Q: An arginine on a short helix, beside a row of aromatic side chains, marks this site on a cold-shock protein from Pseudomonadota. The binder is an antibody Fv, numbered sequentially along each chain.

Target: MFAGIEPEPVIEEEPVDQQPQSDKPVGANNGVVKWFSTDKGYGFIQDDDGSEVFVHFRSIVGEGRRILREGQNVTFDVVTSDKGPQADNVRGA

Starting binder: VH: EVQLQQSGAELVKPGASVKLSCKASGYTFTDSEMHWVKQRPGQGLEWIGLIYPEFGATYYNEKFKTRATLTVDKSSSTAYMQLSSLTSEDSAVYYCAREYFSSTGFYFDVWGTGTTVTVSS VL: QIVLTQSPALMAASPGEKVTITCSVSSSVSGSFLHWYQQKSETSPKPWIYGASNLASGVPIRFSGSGSGTSYSLTISSLEAEDAATYYCQQTGYLPLTFGGGTKLEIK

Structure prediction before any mutation:
């Protein structure tokens, strides 16, 4: 089965799809993990544009209990919600 | 003891909206995610979405994203789901459920009492 | 999204028999995110087995869970009448969260 849809600055084929491991292009946003609670499975990314973006472990690409470390560089997509920006497709950079 | 008490049965007309409530007790409301699940009569369980009460972050199943709105009131430890543009396909029991976070897994350890919604003309 | 396929959808068995219900997962998930719920008529689902193999509080030891990757099962070593229910598997590792279609277990 094959992958999701995203506009992107890098050269990639547009996938069609839904997998537990993302075939989506690397996200257009860059940031640094401000903090991440391994006990709660969430944290915040400081986006390079100055905003803070909520990240849940399920939005991190990978398997199992996906975690981030304070200070880790990441790429991601931003999904806007009523409560502010949320991260998706989060990868270590 | 952890409990999720849901609001009473709803009888509504097609095209209307409904707002269901789920009052939590016995734990710190902001420490856990709250999920909503649909079950049509005689059918299986369908995940609607989740909300994290501390920050109000939400994730929705795409099937419900345009019609469902999840909110919380932290001061009353109550989660809400509003569902709009109702059709007969929305006639179901709706559950809230707490997701327990542990080193051995993330599962729904407490389910609400369920709210029956009946959509009829 | 991850599809969970339960088999069988409906079964009947006699008290004392061994019962096995399966959950096939369309893409591999960690067992720590694979769970089972029991639901009896007119009641809310109850956690039954979590993290593939851990019994929830109050679940009789005749129940067990096993599996990994794309194949999981729930087993009752010796069926009792009170076990008549519908059993659902669930994965919580990836969005959207998904449930299996259920296995309705009846007593002959």
């Amino acid at each position: 089965m094959f992958a999701g849809i995203e506009p992107e600055p890098v050269i990639e084929e547009e996938p069609v799809d839904q997998q537990p491991q993302s075939d989506k292009p690397v996200g257009a946003n860059n940031g640094v993990v401000k903090w991440f609670s391994t006990d709660k499975g969430y944290g915040f990314i400081q986006d390079d544009d100055g905003s803070e973006v909520f990240v849940h472990f399920r939005s991190i690409v990978g398997e199992g209990r996906r975690i981030l470390r304070e200070g880790q560089n990441v790429t991601f997509d931003v999904v806007t919600s009523d409560k502010g920006p949320q991260a998706d497709n989060v990868r270590g950079a | 003891e952890v409990q999720l008490q849901q609001s009473g049965a709803e009888l509504v007309k097609p095209g209307a909206s409904v707002k269901l409530s789920c009052k939590a007790s016995g734990y710190t409301f902001t420490d856990s995610e709250m999920h909503w699940v649909k079950q049509r009569p005689g059918q299986g369980l369908e995940w609607i979405g989740l909300i994290y009460p501390e920050f109000g972050a939400t994730y929705y199943n795409e099937k419900f994203k345009t019609r469902a709105t999840l909110t919380v009131d932290k001061s009353s430890s109550t989660a809400y789901m509003q569902l709009s543009s109702l059709t007969s396909e929305d006639s179901a029991v709706y559950y809230c459920a707490r997701e327990y976070f542990s080193s051995t897994g993330f599962y729904f350890d407490v389910w609400g009492t369920g709210t029956t919604v009946t959509v009829s003309s | 999204q991850i599809v969970l396929t339960q088999s069988p959808a409906l079964m009947a068995a006699s008290p004392g028999e061994k019962v096995t219900i399966t959950c096939s997962v369309s893409s591999s998930v960690s067992g720590s995110f694979l769970h089972w719920y029991q639901q009896k008529s007119e009641t809310s689902p109850k956690p039954w087995i979590y993290g593939a193999s851990n019994l929830a509080s109050g679940v009789p030891i005749r129940f067990s869970g096993s599996g990994s990757g794309t194949s999981y099962s729930l087993t009752i070593s010796s069926l009792e009448a009170e076990d008549a229910a519908t059993y659902y598997c669930q994965q919580t590792g990836y969005l959207p969260l998904t449930f299996g279609g259920g296995t309705k277990l009846e007593i002959k």

How do they meet?

A: All structures and binding changes here are computed, with no confirmation by measurement. Binder residues are labelled heavy or light; the rest are the target's. That arginine, Arg58, forms salt bridges with heavy Glu33 and heavy Glu99, while heavy Phe55 rests against Trp35, Tyr42, Phe44 and Phe54. Each trial mutates the parent sequence, meaning the best design so far.

Q: What is the effect of glutamate in place of heavy Ser103?

A: Neutral, by prediction, so the parent stays. The serine only grazes Arg65, and glutamate finds no lasting partner. The pose shifts, and heavy Ser102 loses its backbone hydrogen bond to Arg65.

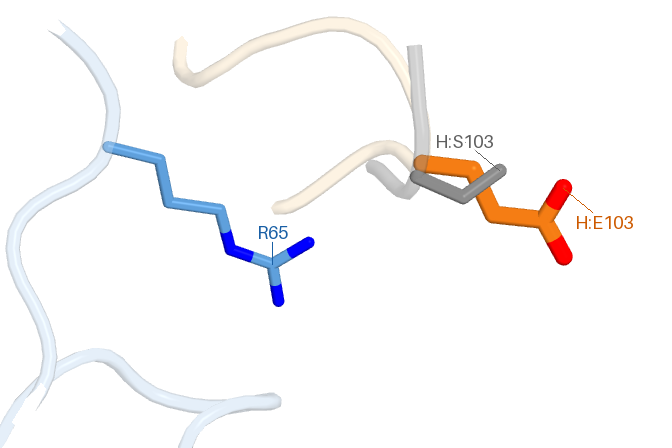
Glutamate (orange) in place of heavy Ser103 (gray), with target Arg65 (blue). Dashes in these pictures mark polar contacts in a single prediction; a bond that most other predictions lack is treated as absent in the text.

Q: How does isoleucine in place of heavy Glu99 compare with the parent sequence?

A: It probably underperforms. No reliable pose emerges, but isoleucine cannot keep the salt bridge to Arg58, which plausibly explains the loss.

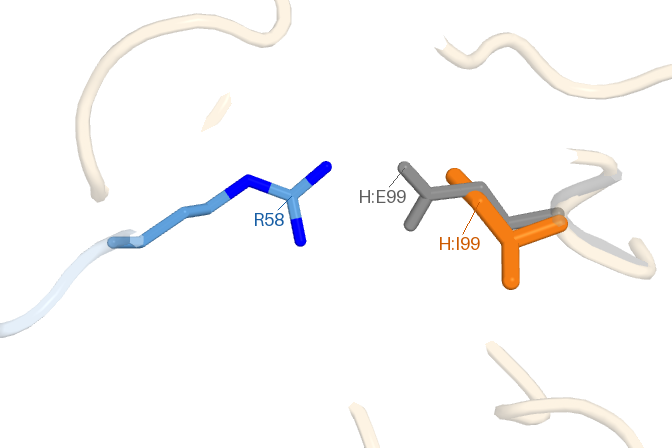
Isoleucine in place of heavy Glu99, overlaid on the parent pose, with target Arg58.

Q: Does tryptophan in place of light Leu95 weaken or strengthen the grip?

A: It strengthens the predicted grip and is carried forward. Leucine lies against Arg58; the larger indole keeps that contact, reaches His56 and hydrogen-bonds to Ser59, which may explain the gain. Elsewhere, heavy Phe101 picks up Asp39 and heavy Phe55 leaves Phe54.

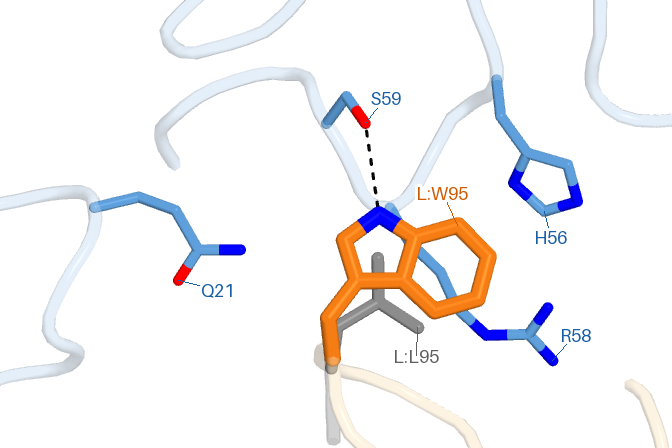
Tryptophan in place of light Leu95, with target His56, Arg58 and Ser59.

Q: What does leucine in place of light Ser30 do to binding?

A: The predicted effect is strongly negative. Serine just brushes Gly64, and the mutant cannot be placed reliably. Leucine might crowd this target loop, but so slight a contact leaves the large loss unexplained.

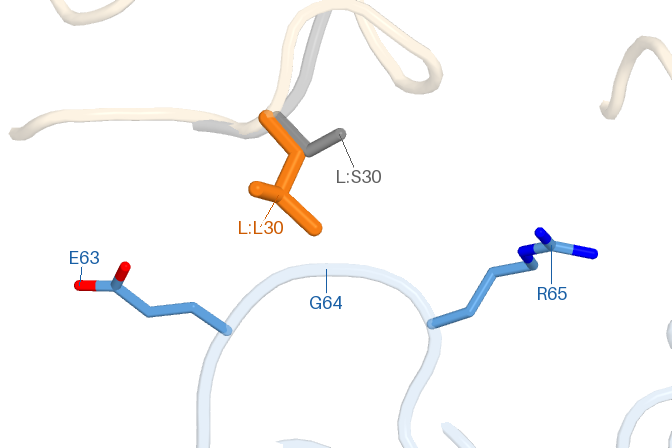
Leucine in place of light Ser30, overlaid on the parent pose, with target Glu63, Gly64 and Arg65.

Q: How does leucine in place of heavy Phe101 fare?

A: It probably falls far below the parent sequence. The ring rests against Asp39, and with leucine the pose is uncertain. A broad, flat face may suit this loop better than a branched side chain.

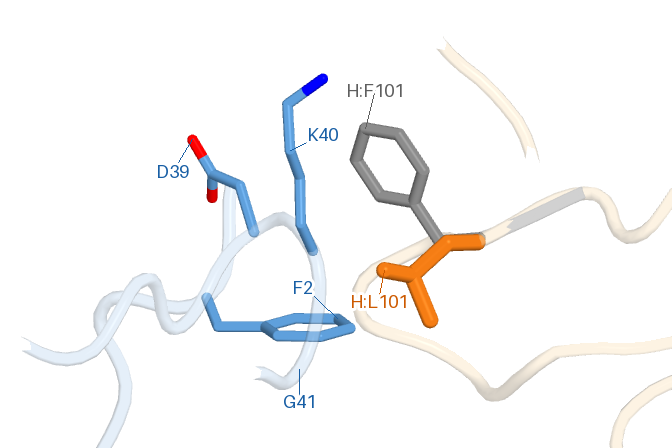
Leucine in place of heavy Phe101, overlaid on the parent pose, with target Asp39 and Lys40.

Q: Does lysine in place of light Leu97 loosen or tighten the hold?

A: It is expected to loosen it greatly. Leucine sits against Arg58, so lysine would presumably bring two positive charges together, though there is no dependable pose to show it.

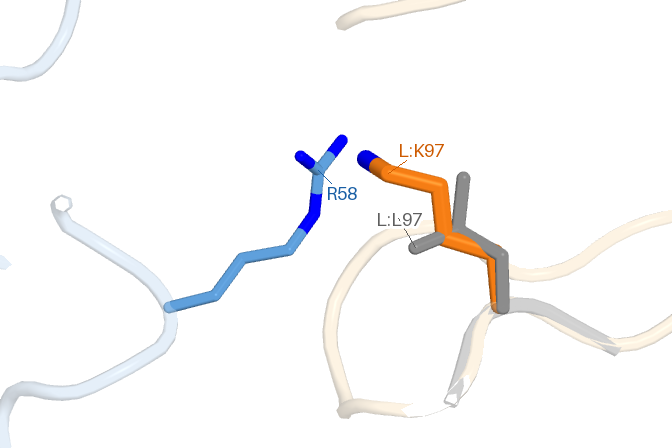
Lysine in place of light Leu97, overlaid on the parent pose, with target Arg58.

Q: What is the effect of methionine in place of light Thr92 together with lysine in place of light Trp95?

A: Negative, as computed, with no settled pose. Threonine makes a backbone hydrogen bond to Arg58, and tryptophan engages His56, Arg58 and Ser59. Charge repulsion is again plausible, but this trial cannot separate the mutations.

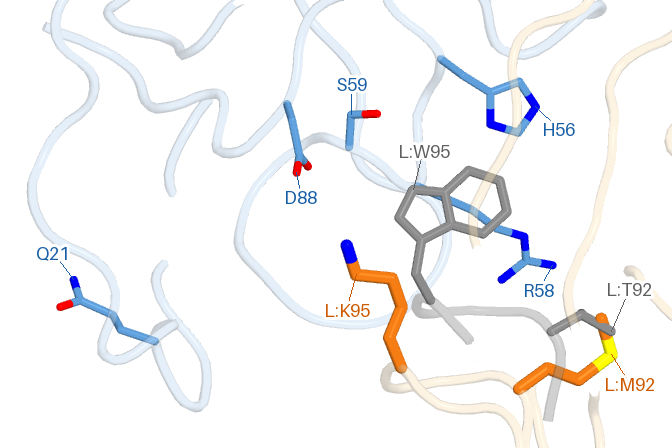
Methionine in place of light Thr92 and lysine in place of light Trp95, with target His56, Arg58 and Ser59.

Q: How does leucine in place of heavy Tyr59 compare?

A: It probably underperforms the parent sequence. Tyrosine lies against Phe54 and His56, and leucine may cover those rings less well, although its placement is uncertain.

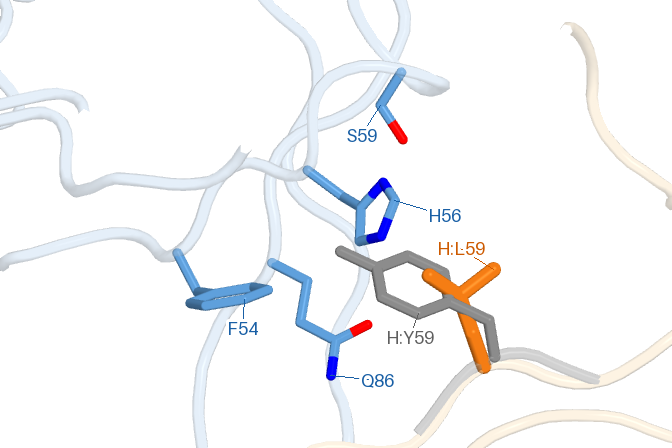
Leucine in place of heavy Tyr59, overlaid on the parent pose, with target Phe54 and His56.

Q: Do isoleucine in place of heavy Ala57 and aspartate in place of heavy Thr104 weaken or strengthen the grip?

A: Together they strengthen the modelled grip, and both join the parent sequence. Isoleucine touches Phe54 as alanine does, but offers more nonpolar surface. Neither residue at heavy 104 has a lasting target contact. Better packing is a reasonable guess, though neither mutation is tested alone.

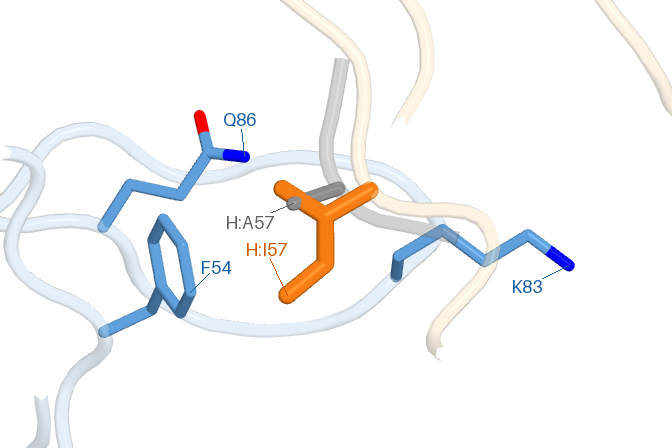
Isoleucine in place of heavy Ala57, with target Phe54, Lys83 and Gln86.

Q: What effect does aspartate in place of light Thr92 have?

A: A negative one, by prediction. It keeps the backbone hydrogen bond to Arg58 and adds a salt bridge, but the pose shifts and light Phe33 loses Arg65. With two acidic partners already, Arg58 may gain too little from a third to offset that.

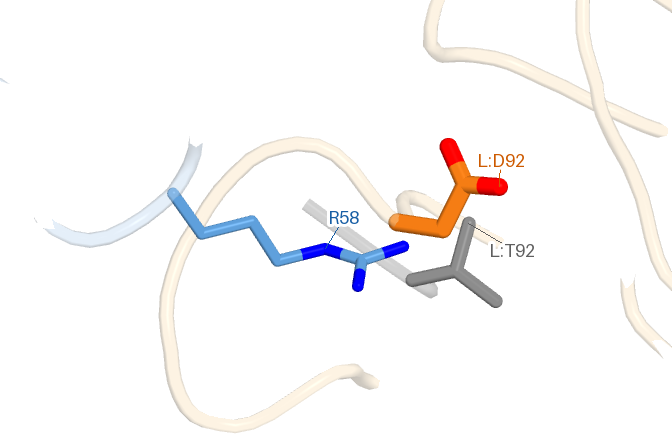
Aspartate in place of light Thr92, with target Arg58.

Q: How does valine in place of heavy Tyr52 fare?

A: It probably outperforms the parent sequence by a wide margin, and is kept. Tyrosine contacts Tyr42, Phe54 and His56, hydrogen-bonding to the last; valine retains only Tyr42. However, heavy Glu33 now lies against His56, heavy Glu54 forms a salt bridge with Lys40, and heavy Phe101 trades Lys40 for Thr38. The smaller side chain may let its neighbours settle more favorably.

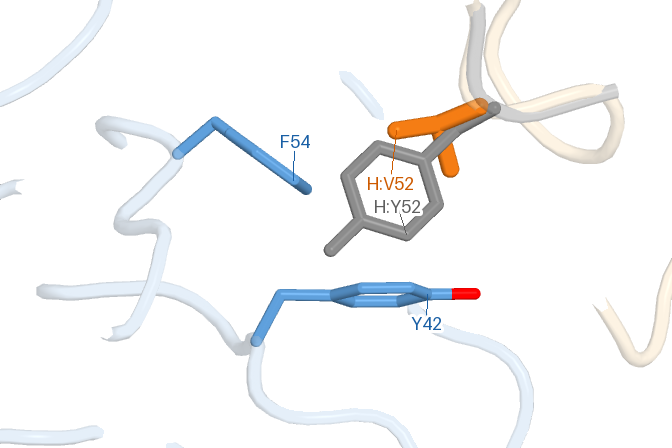
Valine in place of heavy Tyr52, the old binder overlaid on the new pose, with target Tyr42 and Phe54.

Q: Do tyrosine in place of heavy Ser103 and isoleucine in place of light Tyr94 loosen or tighten the hold?

A: Neither; predicted binding is essentially unchanged, and the parent stays. The new tyrosine rests on Arg65, which serine only skims. Isoleucine gives up a hydrogen bond to the Gly62 backbone and most contact with Arg66. The pose shifts, and heavy Phe101 leaves Thr38. Gains and losses may cancel.

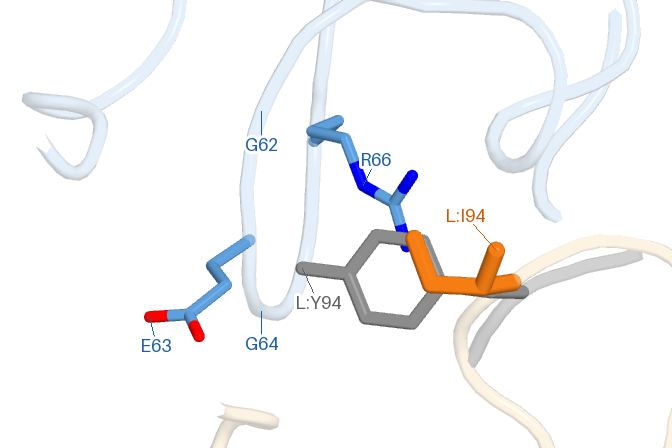
Isoleucine in place of light Tyr94, with target Gly62 and Arg66.

Q: What is the effect of tyrosine in place of heavy Glu33 plus tyrosine in place of light Trp95?

A: Strongly negative, as computed, with no trustworthy pose. Glutamate hydrogen-bonds to His56 and pairs with the charge of Arg58, while tryptophan touches both and Ser59. Losing the salt bridge is a likely contributor, but either mutation could matter.

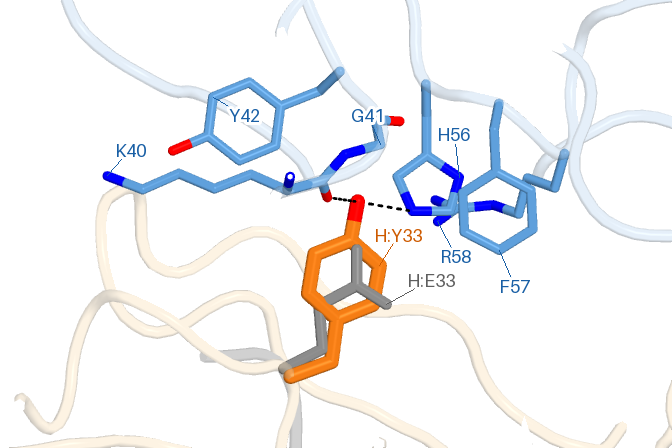
Tyrosine in place of heavy Glu33, with target Tyr42, His56 and Arg58.

Q: How does leucine in place of light Trp95 compare?

A: It probably matches the parent sequence, which keeps tryptophan. This reversion retains Arg58 but drops His56 and Ser59. Heavy Phe106 gains Asp39, while heavy Glu54 loses its bridge to Lys40. Tryptophan's earlier advantage seems to depend on the surrounding sequence.

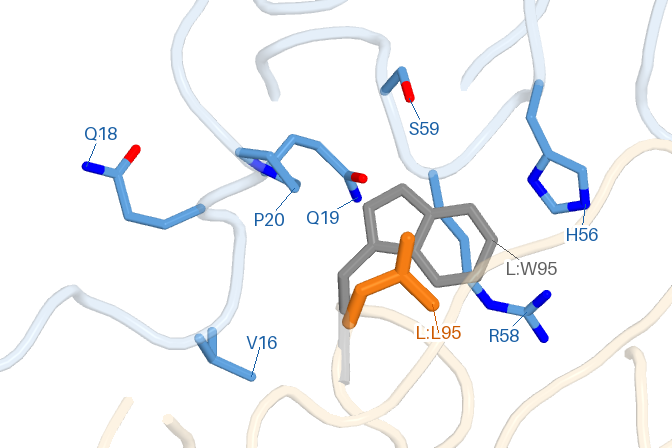
Leucine in place of light Trp95, with target His56, Arg58 and Ser59.

Q: Do phenylalanine in place of heavy Val52 and serine in place of light Tyr94 weaken or strengthen the grip?

A: They are predicted to weaken it. Phenylalanine adds Phe54 and His56 to valine's Tyr42 contact, but the pose shifts and the neighbouring contacts that came with valine disappear. Serine loses Gly62 and Arg66, merely grazing Arg58. This fits a preference for less bulk at heavy 52 without isolating it.

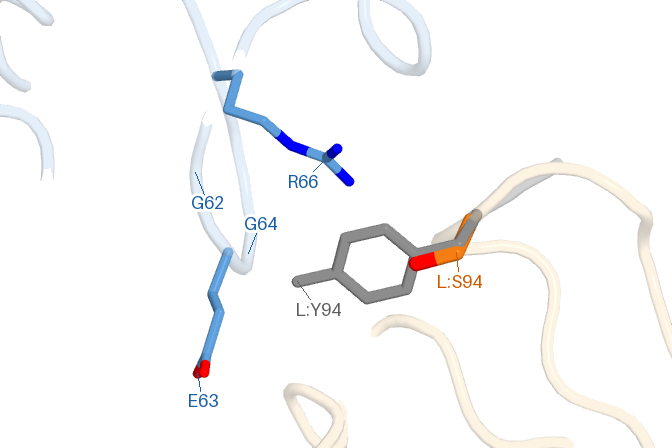
Serine in place of light Tyr94, with target Gly62 and Arg66.

Q: What does phenylalanine in place of light Tyr94 do?

A: Its computed effect is neutral, so tyrosine stays. The ring still meets Arg66 and now touches Glu63, suggesting that the lost hydrogen bond to Gly62 is dispensable.

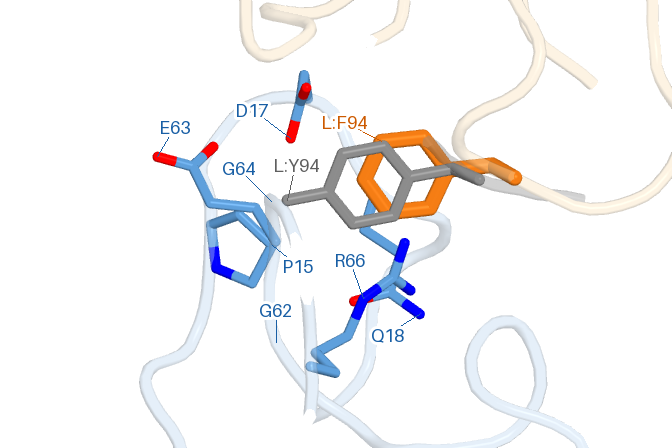
Phenylalanine in place of light Tyr94, with target Gly62, Glu63 and Arg66.

Q: How does tyrosine in place of heavy Phe101 fare?

A: It probably underperforms the parent sequence. Phenylalanine contacts Thr38, Asp39 and Arg65; tyrosine keeps only Arg65, perhaps because its hydroxyl fits poorly. In the shifted pose, heavy Ile57 reaches Lys83, and heavy Tyr59 reaches Arg58 and Gln86. However, heavy Glu33 and heavy Glu54 lose their salt bridges, and heavy Phe55 leaves Phe44.

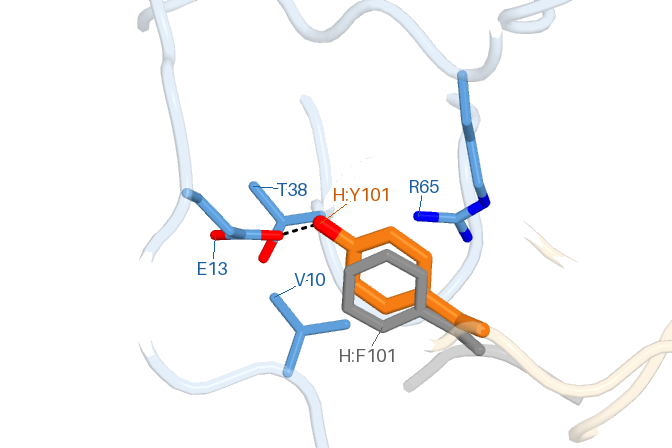
Tyrosine in place of heavy Phe101, the old binder overlaid on the new pose, with target Thr38 and Arg65.

Q: Which design comes out best?

A: The one carrying light Trp95, heavy Val52, heavy Ile57 and heavy Asp104. It is predicted to bind far better than the start, with a confidently modelled interface.

Its sequence: VH: EVQLQQSGAELVKPGASVKLSCKASGYTFTDSEMHWVKQRPGQGLEWIGLIVPEFGITYYNEKFKTRATLTVDKSSSTAYMQLSSLTSEDSAVYYCAREYFSSDGFYFDVWGTGTTVTVSS VL: QIVLTQSPALMAASPGEKVTITCSVSSSVSGSFLHWYQQKSETSPKPWIYGASNLASGVPIRFSGSGSGTSYSLTISSLEAEDAATYYCQQTGYWPLTFGGGTKLEIK

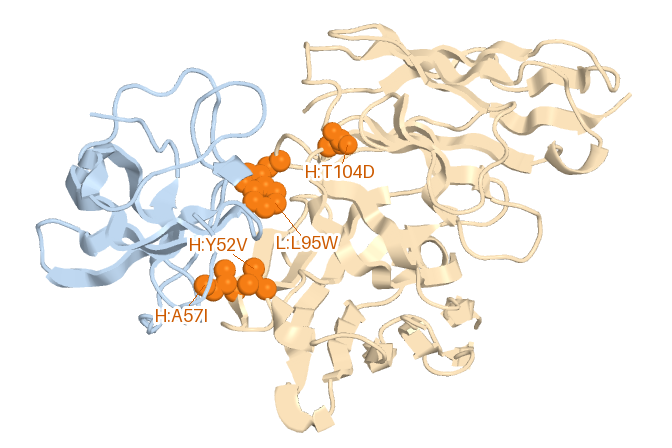
The final complex, target pale blue and binder pale orange, with mutated side chains as orange spheres.

Q: What does this target want from a binder?

A: The predictions favor surrounding Arg58 with glutamates at heavy 33 and 99 and hydrophobic side chains at light 95 and 97. Over the target's aromatic strands, they favor rings at heavy 55 and 59, a compact valine at heavy 52 and possibly isoleucine at heavy 57, though heavy 55 is never varied. The target's loops suit phenylalanine at heavy 101, tyrosine or phenylalanine at light 94, and acidic partners for Lys40.

They argue against lysine near Arg58, aspartate at light 92, leucine at light 30, and leucine or tyrosine at heavy 101. An added contact is best judged alongside whatever the rest of the interface gives up for it.